The surface this binder covers is a stretch of beta strands and neighbouring loops on a cupin domain protein from Endozoicomonadaceae. The strands display mostly hydrophobic and aromatic side chains, while the loops are more polar. The binder is a nanobody of 121 residues, numbered sequentially along its chain rather than by an antibody scheme.

Target sequence: MIKVRKWPLLLIFTCNIVLATEDEASTQSDPLDAVIAAPDSHKVLLENESVRVLRVIIEPGVKEPVHIHKASSVMIVDQPAQIKYYGESDQLIFMTKPTDGKSHQNPQWLDPEGLHSVENIDNKVYKAYRIEIKE

Starting binder sequence: QVQLQESGGGLVQPGGSLRLSCAASGRTFSNYIMSWFRQAPGKEREFVAVANGVFNSSFYADSVQGRFTVSRDDAKNTVYLQMNSLKPEDTAVYYCAISTSLSRLLSPDYWGQGTQVTVSS

Computed backbone of the complex, before any changes:
Amino acid sequence: MIKVRKWPLLLIFTCNIVLATEDEASTQSDPLDAVIAAPDSHKVLLENESVRVLRVIIEPGVKEPVHIHKASSVMIVDQPAQIKYYGESDQLIFMTKPTDGKSHQNPQWLDPEGLHSVENIDNKVYKAYRIEIKE
Amino acid sequence: QVQLQESGGGLVQPGGSLRLSCAASGRTFSNYIMSWFRQAPGKEREFVAVANGVFNSSFYADSVQGRFTVSRDDAKNTVYLQMNSLKPEDTAVYYCAISTSLSRLLSPDYWGQGTQVTVSS
Repeated sequence: MIKVRKWPLLLIFTCNIVLATEDEASTQSDPLDAVIAAPDSHKVLLENESVRVLRVIIEPGVKEPVHIHKASSVMIVDQPAQIKYYGESDQLIFMTKPTDGKSHQNPQWLDPEGLHSVENIDNKVYKAYRIEIKE
Repeated sequence: QVQLQESGGGLVQPGGSLRLSCAASGRTFSNYIMSWFRQAPGKEREFVAVANGVFNSSFYADSVQGRFTVSRDDAKNTVYLQMNSLKPEDTAVYYCAISTSLSRLLSPDYWGQGTQVTVSS
């Protein structure tokens, strides 16, 4: 009686759990993602399968590192400040004017943003929320 | 499916004034970035002014700062360009445009057909 031994299939269960490559962890791994590239001005307040909520804070005189926002989002500016918005290669795209504190705090829909950085040129702190919509 | 319609162009003498209008249709755009560009004969299209709905602010090219004023009426989805102290160098086709992203303000997503402005004696 000849016993044919098959090698046990070594299931190298490399748990490359899809988590490491597909969800918001992969977005957070992008070196240009706002939370990675501009961590001092982007703090995560809440994150689940549907949304990532960011607190955006830019102190007076601070210019953010260049970053992107890959997700569409809802933005609420709860403390406006005069800013300069730069694109690629520090091209000035626009600047805002000083506000008197009666600025609109209405939610704003934002499409994804490419490479940019914001400079706060005011003496007030710039504060906003961004609710990023996960697809 | 966004359509932009400019109006108010024409012939004006140096030092004169014109007011351009641009109505957007298809969707409500209260938070969109509405801008004006122009193209002079033999020149590239250039930025003129923006009414930034996200920040409730306006921004101008250096060449028009202090002479041109952009404004918007969100209830009408309309942007205006008041052009004062017009110069022959302001002669161009003026285009209304919409950007849906702040990073694309200088590369708008939607364009109008343009309206001719001619500043000449």

Every structure and binding outcome here is a computed prediction, not a measurement. Each design mutates the parent sequence, meaning the best one so far, and is compared with it. Mutations always refer to the binder.

We begin with F55W, F59V and L102M. In CDR2, F55 nestles among target M75, I83, F94, T96 and Y126, and F59 lies against target F94 and M95. In CDR3, L102 meets target Y85, F94 and E113. This variant is thought to leave the binder far less able to bind, and it yields no reliable model of the complex. All three positions touch target F94, so reshaping them together may spoil the fit around that ring.

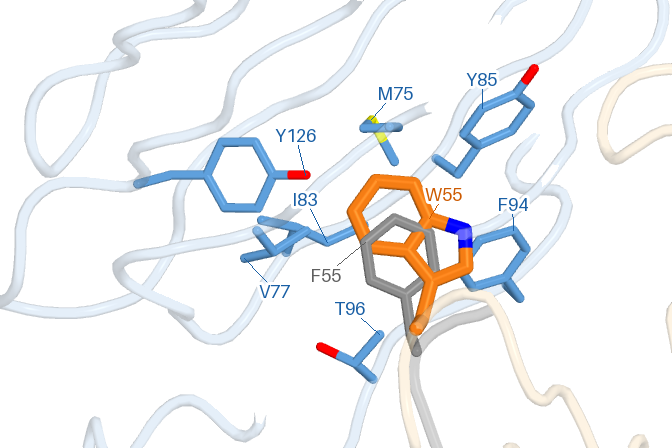
F55W near target M75, I83, F94 and Y126, with the old side chain gray, the new one orange and target residues blue. Throughout, dashed lines are the polar contacts of just the one model drawn; a bond that most other predictions lack is treated as absent in the text.

The next design makes L102F alone, replacing the leucine that rests on target Y85, F94 and E113. Against the parent sequence, it likely loses on binding. The phenylalanine keeps target Y85 and F94 and trades E113 for L110. These are reasonable neighbours for an aromatic ring, so the contacts do not explain the loss.

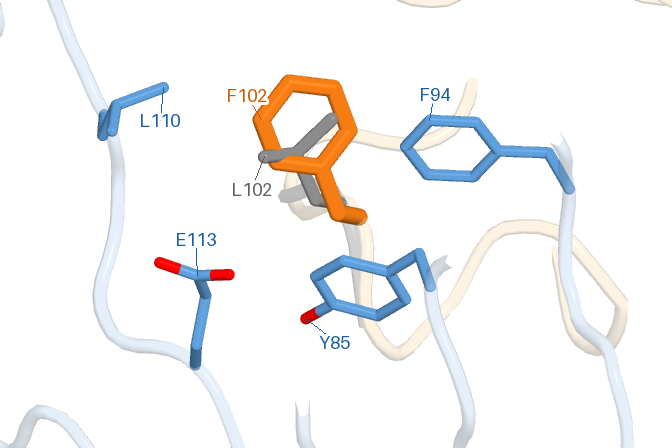
L102F with target Y85, F94, L110 and E113.

Now consider G53R in CDR2, where the glycine only grazes target Q108. With this mutation, the binder is predicted to bind more strongly. R53 lies against target N106, hydrogen bonds to it through its own backbone, and also bonds to the backbone of target P107. Its neighbours shift: binder N31 moves its hydrogen bond from target W109 to Q108, V54 leaves target L110 for M75, F55 gains target V77, and L102 lets go of target E113. A long polar side chain probably anchors a target loop that glycine could hardly engage. G53R joins the parent sequence.

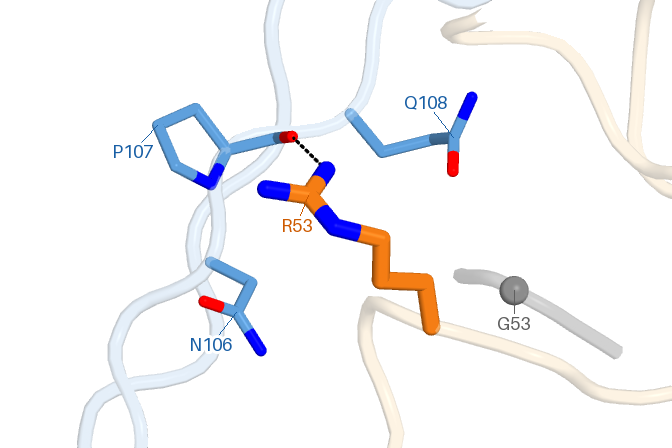
G53R with target N106, P107 and Q108.

T100K, S103K and L106F all fall in CDR3. T100 hydrogen bonds to target D111, S103 bonds to target Y85 and the G114 backbone, and L106 touches target I93. Binding with these mutations is predicted to worsen greatly, and no trustworthy pose emerges. Lysine might seem suited to the acidic target D111 and E113, but long side chains may not fit where short ones make close hydrogen bonds. We cannot single out one mutation.

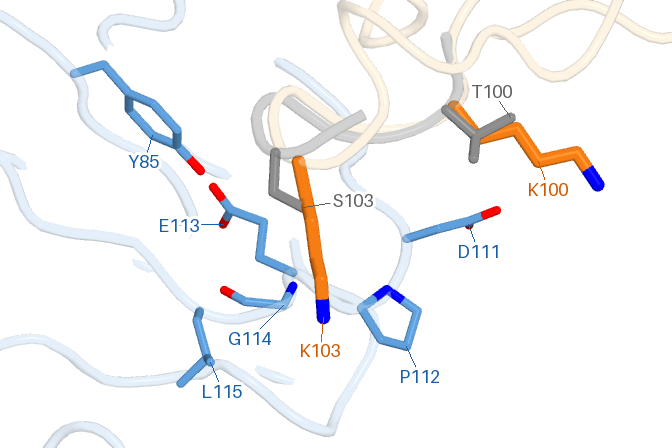
S103K and T100K laid onto the parent's pose, with target Y85, D111, E113 and G114.

Take N52L, S57Q and L105W together. N52 brushes target F94, S57 touches target T96 and bonds to the K97 backbone, and L105 lies on target I93 and F94. The variant is expected to leave the binder much less able to bind. Locally it looks sound: L52 packs against target F94, and Q57 and W105 keep the old partners. Elsewhere, despite some new contacts, binder F59 slips off target F94 and S101 loses its bond to target P112. The added bulk may displace these neighbours.

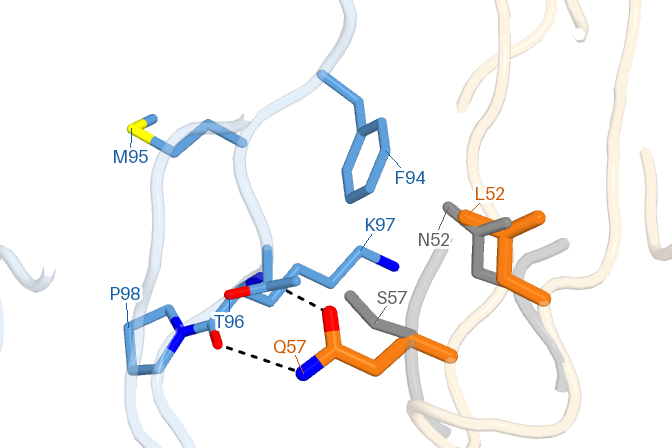
S57Q and N52L with target F94, M95, T96 and K97.

Another design combines N31S, F59I and T100R. The backbone of N31, in CDR1, bonds to target Q108, F59 covers target F94 and M95, and T100 bonds to target D111. Against the parent sequence, this combination likely loses on binding. S31 keeps the backbone bond and R100 forms a salt bridge with target D111, but I59 no longer reaches target M95, and binder R53 loses its bond to target P107. The salt bridge apparently fails to offset the other changes.

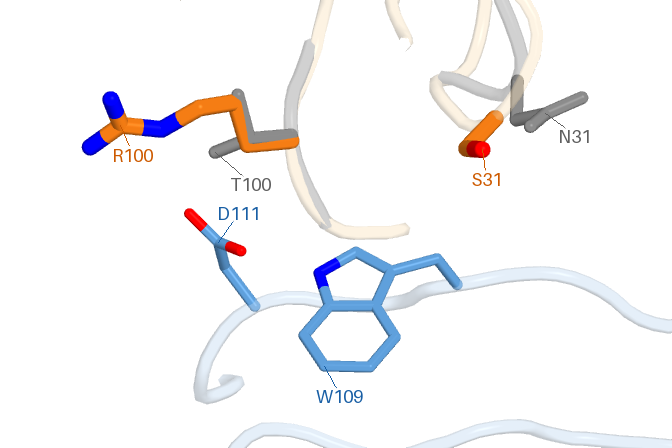
T100R and N31S with target W109 and D111.

V54S changes a valine that sits against target M75 and Q108. So mutated, the binder is predicted to bind far less strongly. The complex cannot be modelled with confidence, so there are no new contacts to inspect. Serine is smaller and polar, and probably cannot supply the hydrophobic surface that suits the target's methionine.

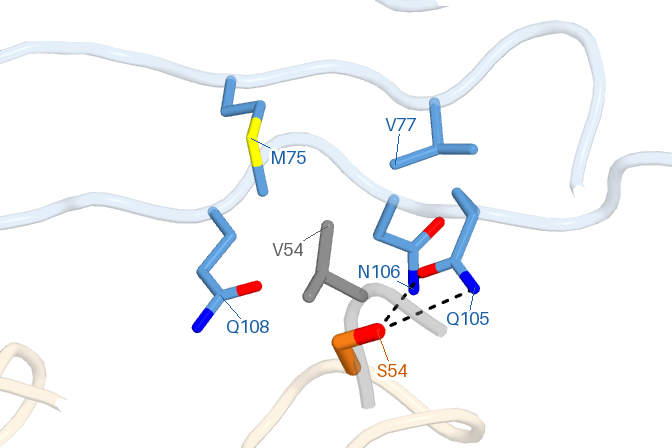
V54S with target M75, V77 and Q108.

With N31R we return to the asparagine whose backbone bonds to target Q108. Modelled binding worsens sharply. R31 gives up that bond, leans on target W109 and forms a salt bridge with D111. Meanwhile binder R53 loses its hold on target N106, and F55 leaves target M75. Reaching the new partners may pull CDR2 out of position, which reminds us to judge a salt bridge by the whole interface.

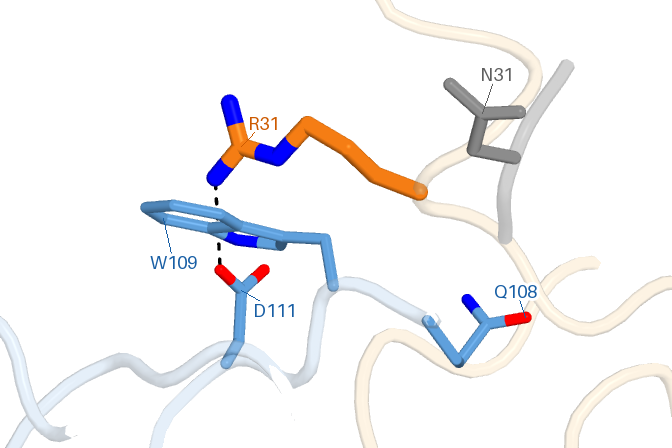
N31R with target Q108, W109 and D111.

S57G removes the small side chain that touches target T96 and bonds to the K97 backbone. This variant is thought to leave the binder far less able to bind. G57 makes no lasting contact, and although binder V54 and N56 gain contacts, R53 loses its bond to target N106 and S101 its bond to target P112. Glycine has no hydroxyl to offer, and its flexibility may also loosen CDR2.

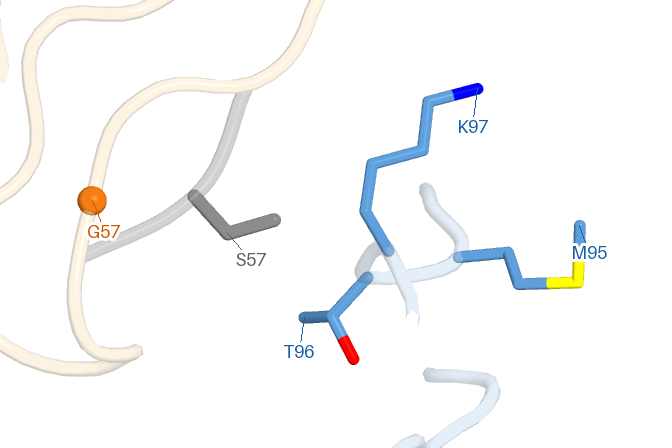
S57G with target M95, T96 and K97.

Next come F59T, L102Y and S103Y. F59 covers target F94 and M95, L102 now rests on target Y85, F94 and L110, and S103 fits against target Y85, E113 and G114. Against the parent sequence, the design likely loses by a wide margin, and no dependable pose is found. It removes a ring from a hydrophobic patch and adds two where space may be short, and either change could be responsible.

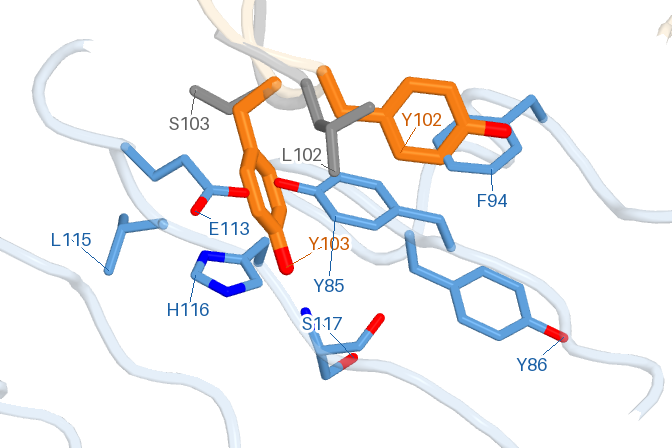
S103Y and L102Y laid onto the parent's pose, with target Y85, F94, E113 and L115.

S101D alters a CDR3 serine that bonds to the backbone of target P112 and touches E113. With aspartate here, the binder is expected to bind much less strongly, and its placement becomes uncertain. The chemistry suggests why. A charged aspartate cannot donate a hydrogen bond to a backbone carbonyl, and it would bring negative charge close to target D111 and E113.

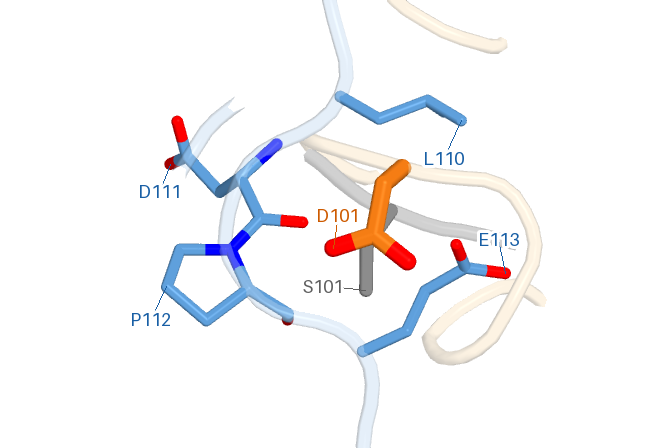
S101D laid onto the parent's pose, with target D111, P112 and E113.

Y32H concerns a CDR1 tyrosine that only skims target Q108, W109 and D111. Predicted binding worsens greatly. H32 retains just a faint touch on target Q108, while binder R53 loses its packing on target N106 and its bond to P107, and F55 leaves target M75. The tyrosine may matter by supporting the arrangement of the binder's loops more than by direct contact.

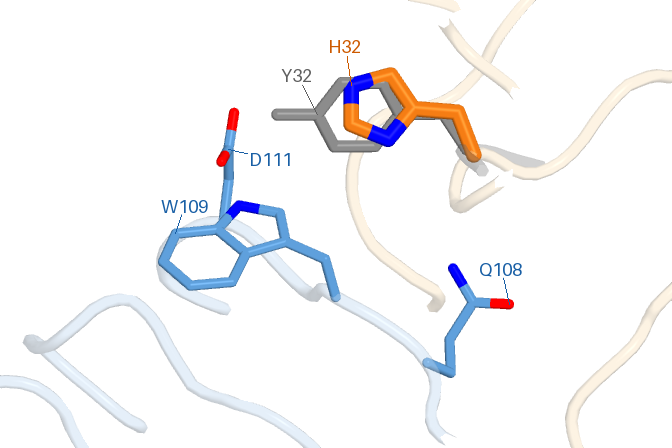
Y32H with target Q108, W109 and D111.

Y32F takes only the hydroxyl from that same lightly touching tyrosine. The variant is thought to leave the binder much less able to bind. F32 has no persistent target contact, binder N31 loses its bond to target Q108, and R53 comes away from target N106. Since neither histidine nor phenylalanine substitutes, the position seems to need both tyrosine's reach and its polar tip.

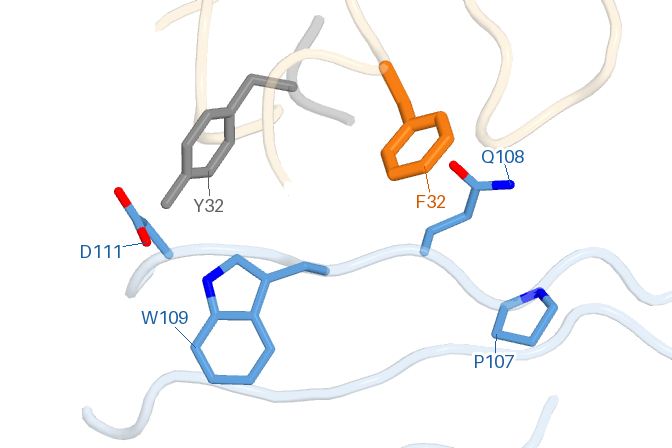
Y32F with target P107, Q108, W109 and D111.

N52L, V54L and S58T all lie in CDR2. N52 brushes target F94, V54 contacts target M75 and Q108, and S58 hardly meets target M95 and K97. Against the parent sequence, this design likely wins on binding. L52 packs against target F94, and L54 keeps the valine's partners while adding target I76 and V77. T58 stays marginal, and binder F55 loses target M75. Fuller hydrophobic coverage of the strands is a plausible reason, consistent with the predicted cost of V54S, although no mutation is isolated and N52L also appeared in a poor design. All three join the parent sequence.

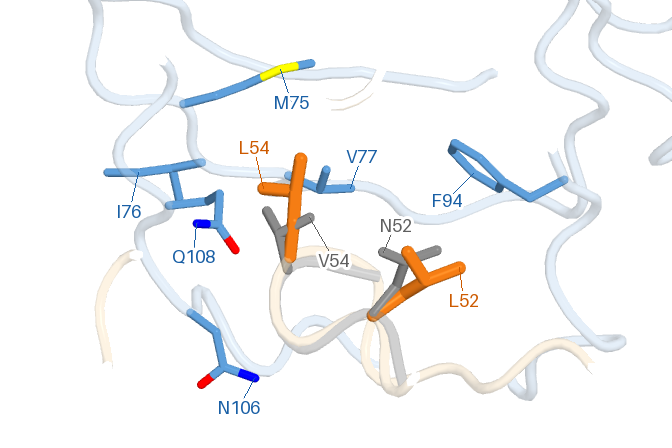
V54L and N52L with target M75, I76, V77, F94 and Q108.

F59L, S103G and L106V each shrink a side chain. F59 lies on target F94 and M95, S103 bonds to target Y85 and G114, and L106 reaches target I93. With these mutations, the binder is predicted to bind far less strongly, and no convincing complex is obtained. Thinner packing and the missing serine hydroxyl may both contribute.

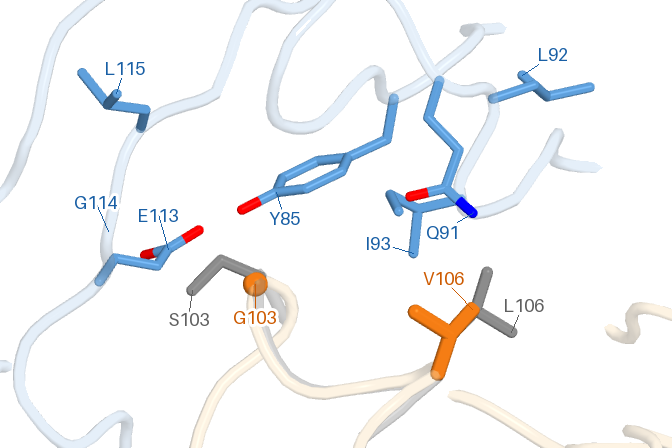
S103G and L106V laid onto the parent's pose, with target Y85, I93, E113 and G114.

Now take F55Y, L102F and R104S. F55 sits among target V77, I83, F94, T96 and Y126, L102 meets target Y85, F94 and L110, and R104 has no regular partner on the target. Binding is predicted to hold about level. Both new rings keep the old contacts and S104 stays free, though binder S101 loses its bond to target P112 and L105 leaves target F94. L102F was unfavorable alone, so the changed parent or the accompanying mutations may compensate. The parent sequence stays.

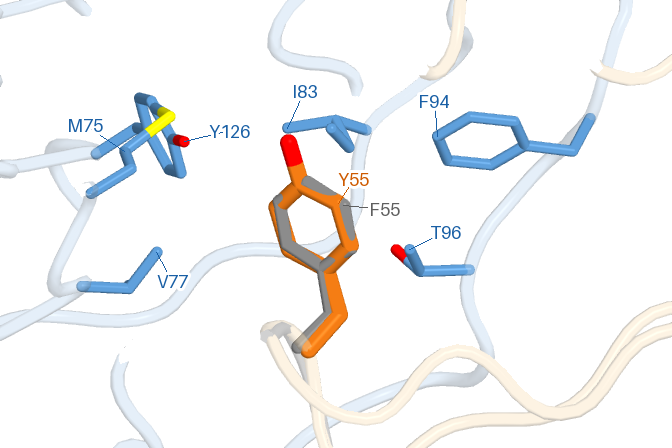
F55Y with target V77, I83, F94, T96 and Y126.

The best design overall carries N52L, G53R, V54L and S58T. It has a confidently modelled interface and is predicted to bind far better than the starting nanobody.

Final binder sequence: QVQLQESGGGLVQPGGSLRLSCAASGRTFSNYIMSWFRQAPGKEREFVAVALRLFNSTFYADSVQGRFTVSRDDAKNTVYLQMNSLKPEDTAVYYCAISTSLSRLLSPDYWGQGTQVTVSS

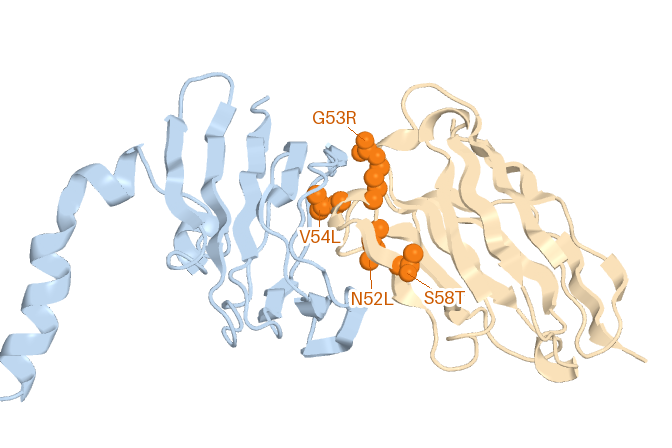
The whole final complex, with the target pale blue, the binder pale orange and the side chains that differ from the start as orange spheres.

What does this target want from a binder? On its strands, the predictions favor broad hydrophobic coverage. Target F94 is the hub, surrounded by binder L52, F55, F59, L102 and L105, while L54 covers target M75 to V77 and L106 meets target I93. Position 55 suits phenylalanine and may tolerate tyrosine. Every design replacing F59 or S103 fares worse, though always alongside other mutations.

Along the target's loops, the predictions favor well placed hydrogen bonds, many involving backbone atoms. That means arginine at binder position 53 for target N106 and P107, serine at 57 for target K97, and small hydroxyl-bearing residues at 100, 101 and 103 for target D111 to G114. They also favor keeping binder N31 and Y32 beside target Q108 and W109.

The predictions argue against a small polar residue at binder position 54, glycine at 57, negative charge at 101, and long basic side chains near target D111, where a salt bridge forms only in designs that lose contacts elsewhere.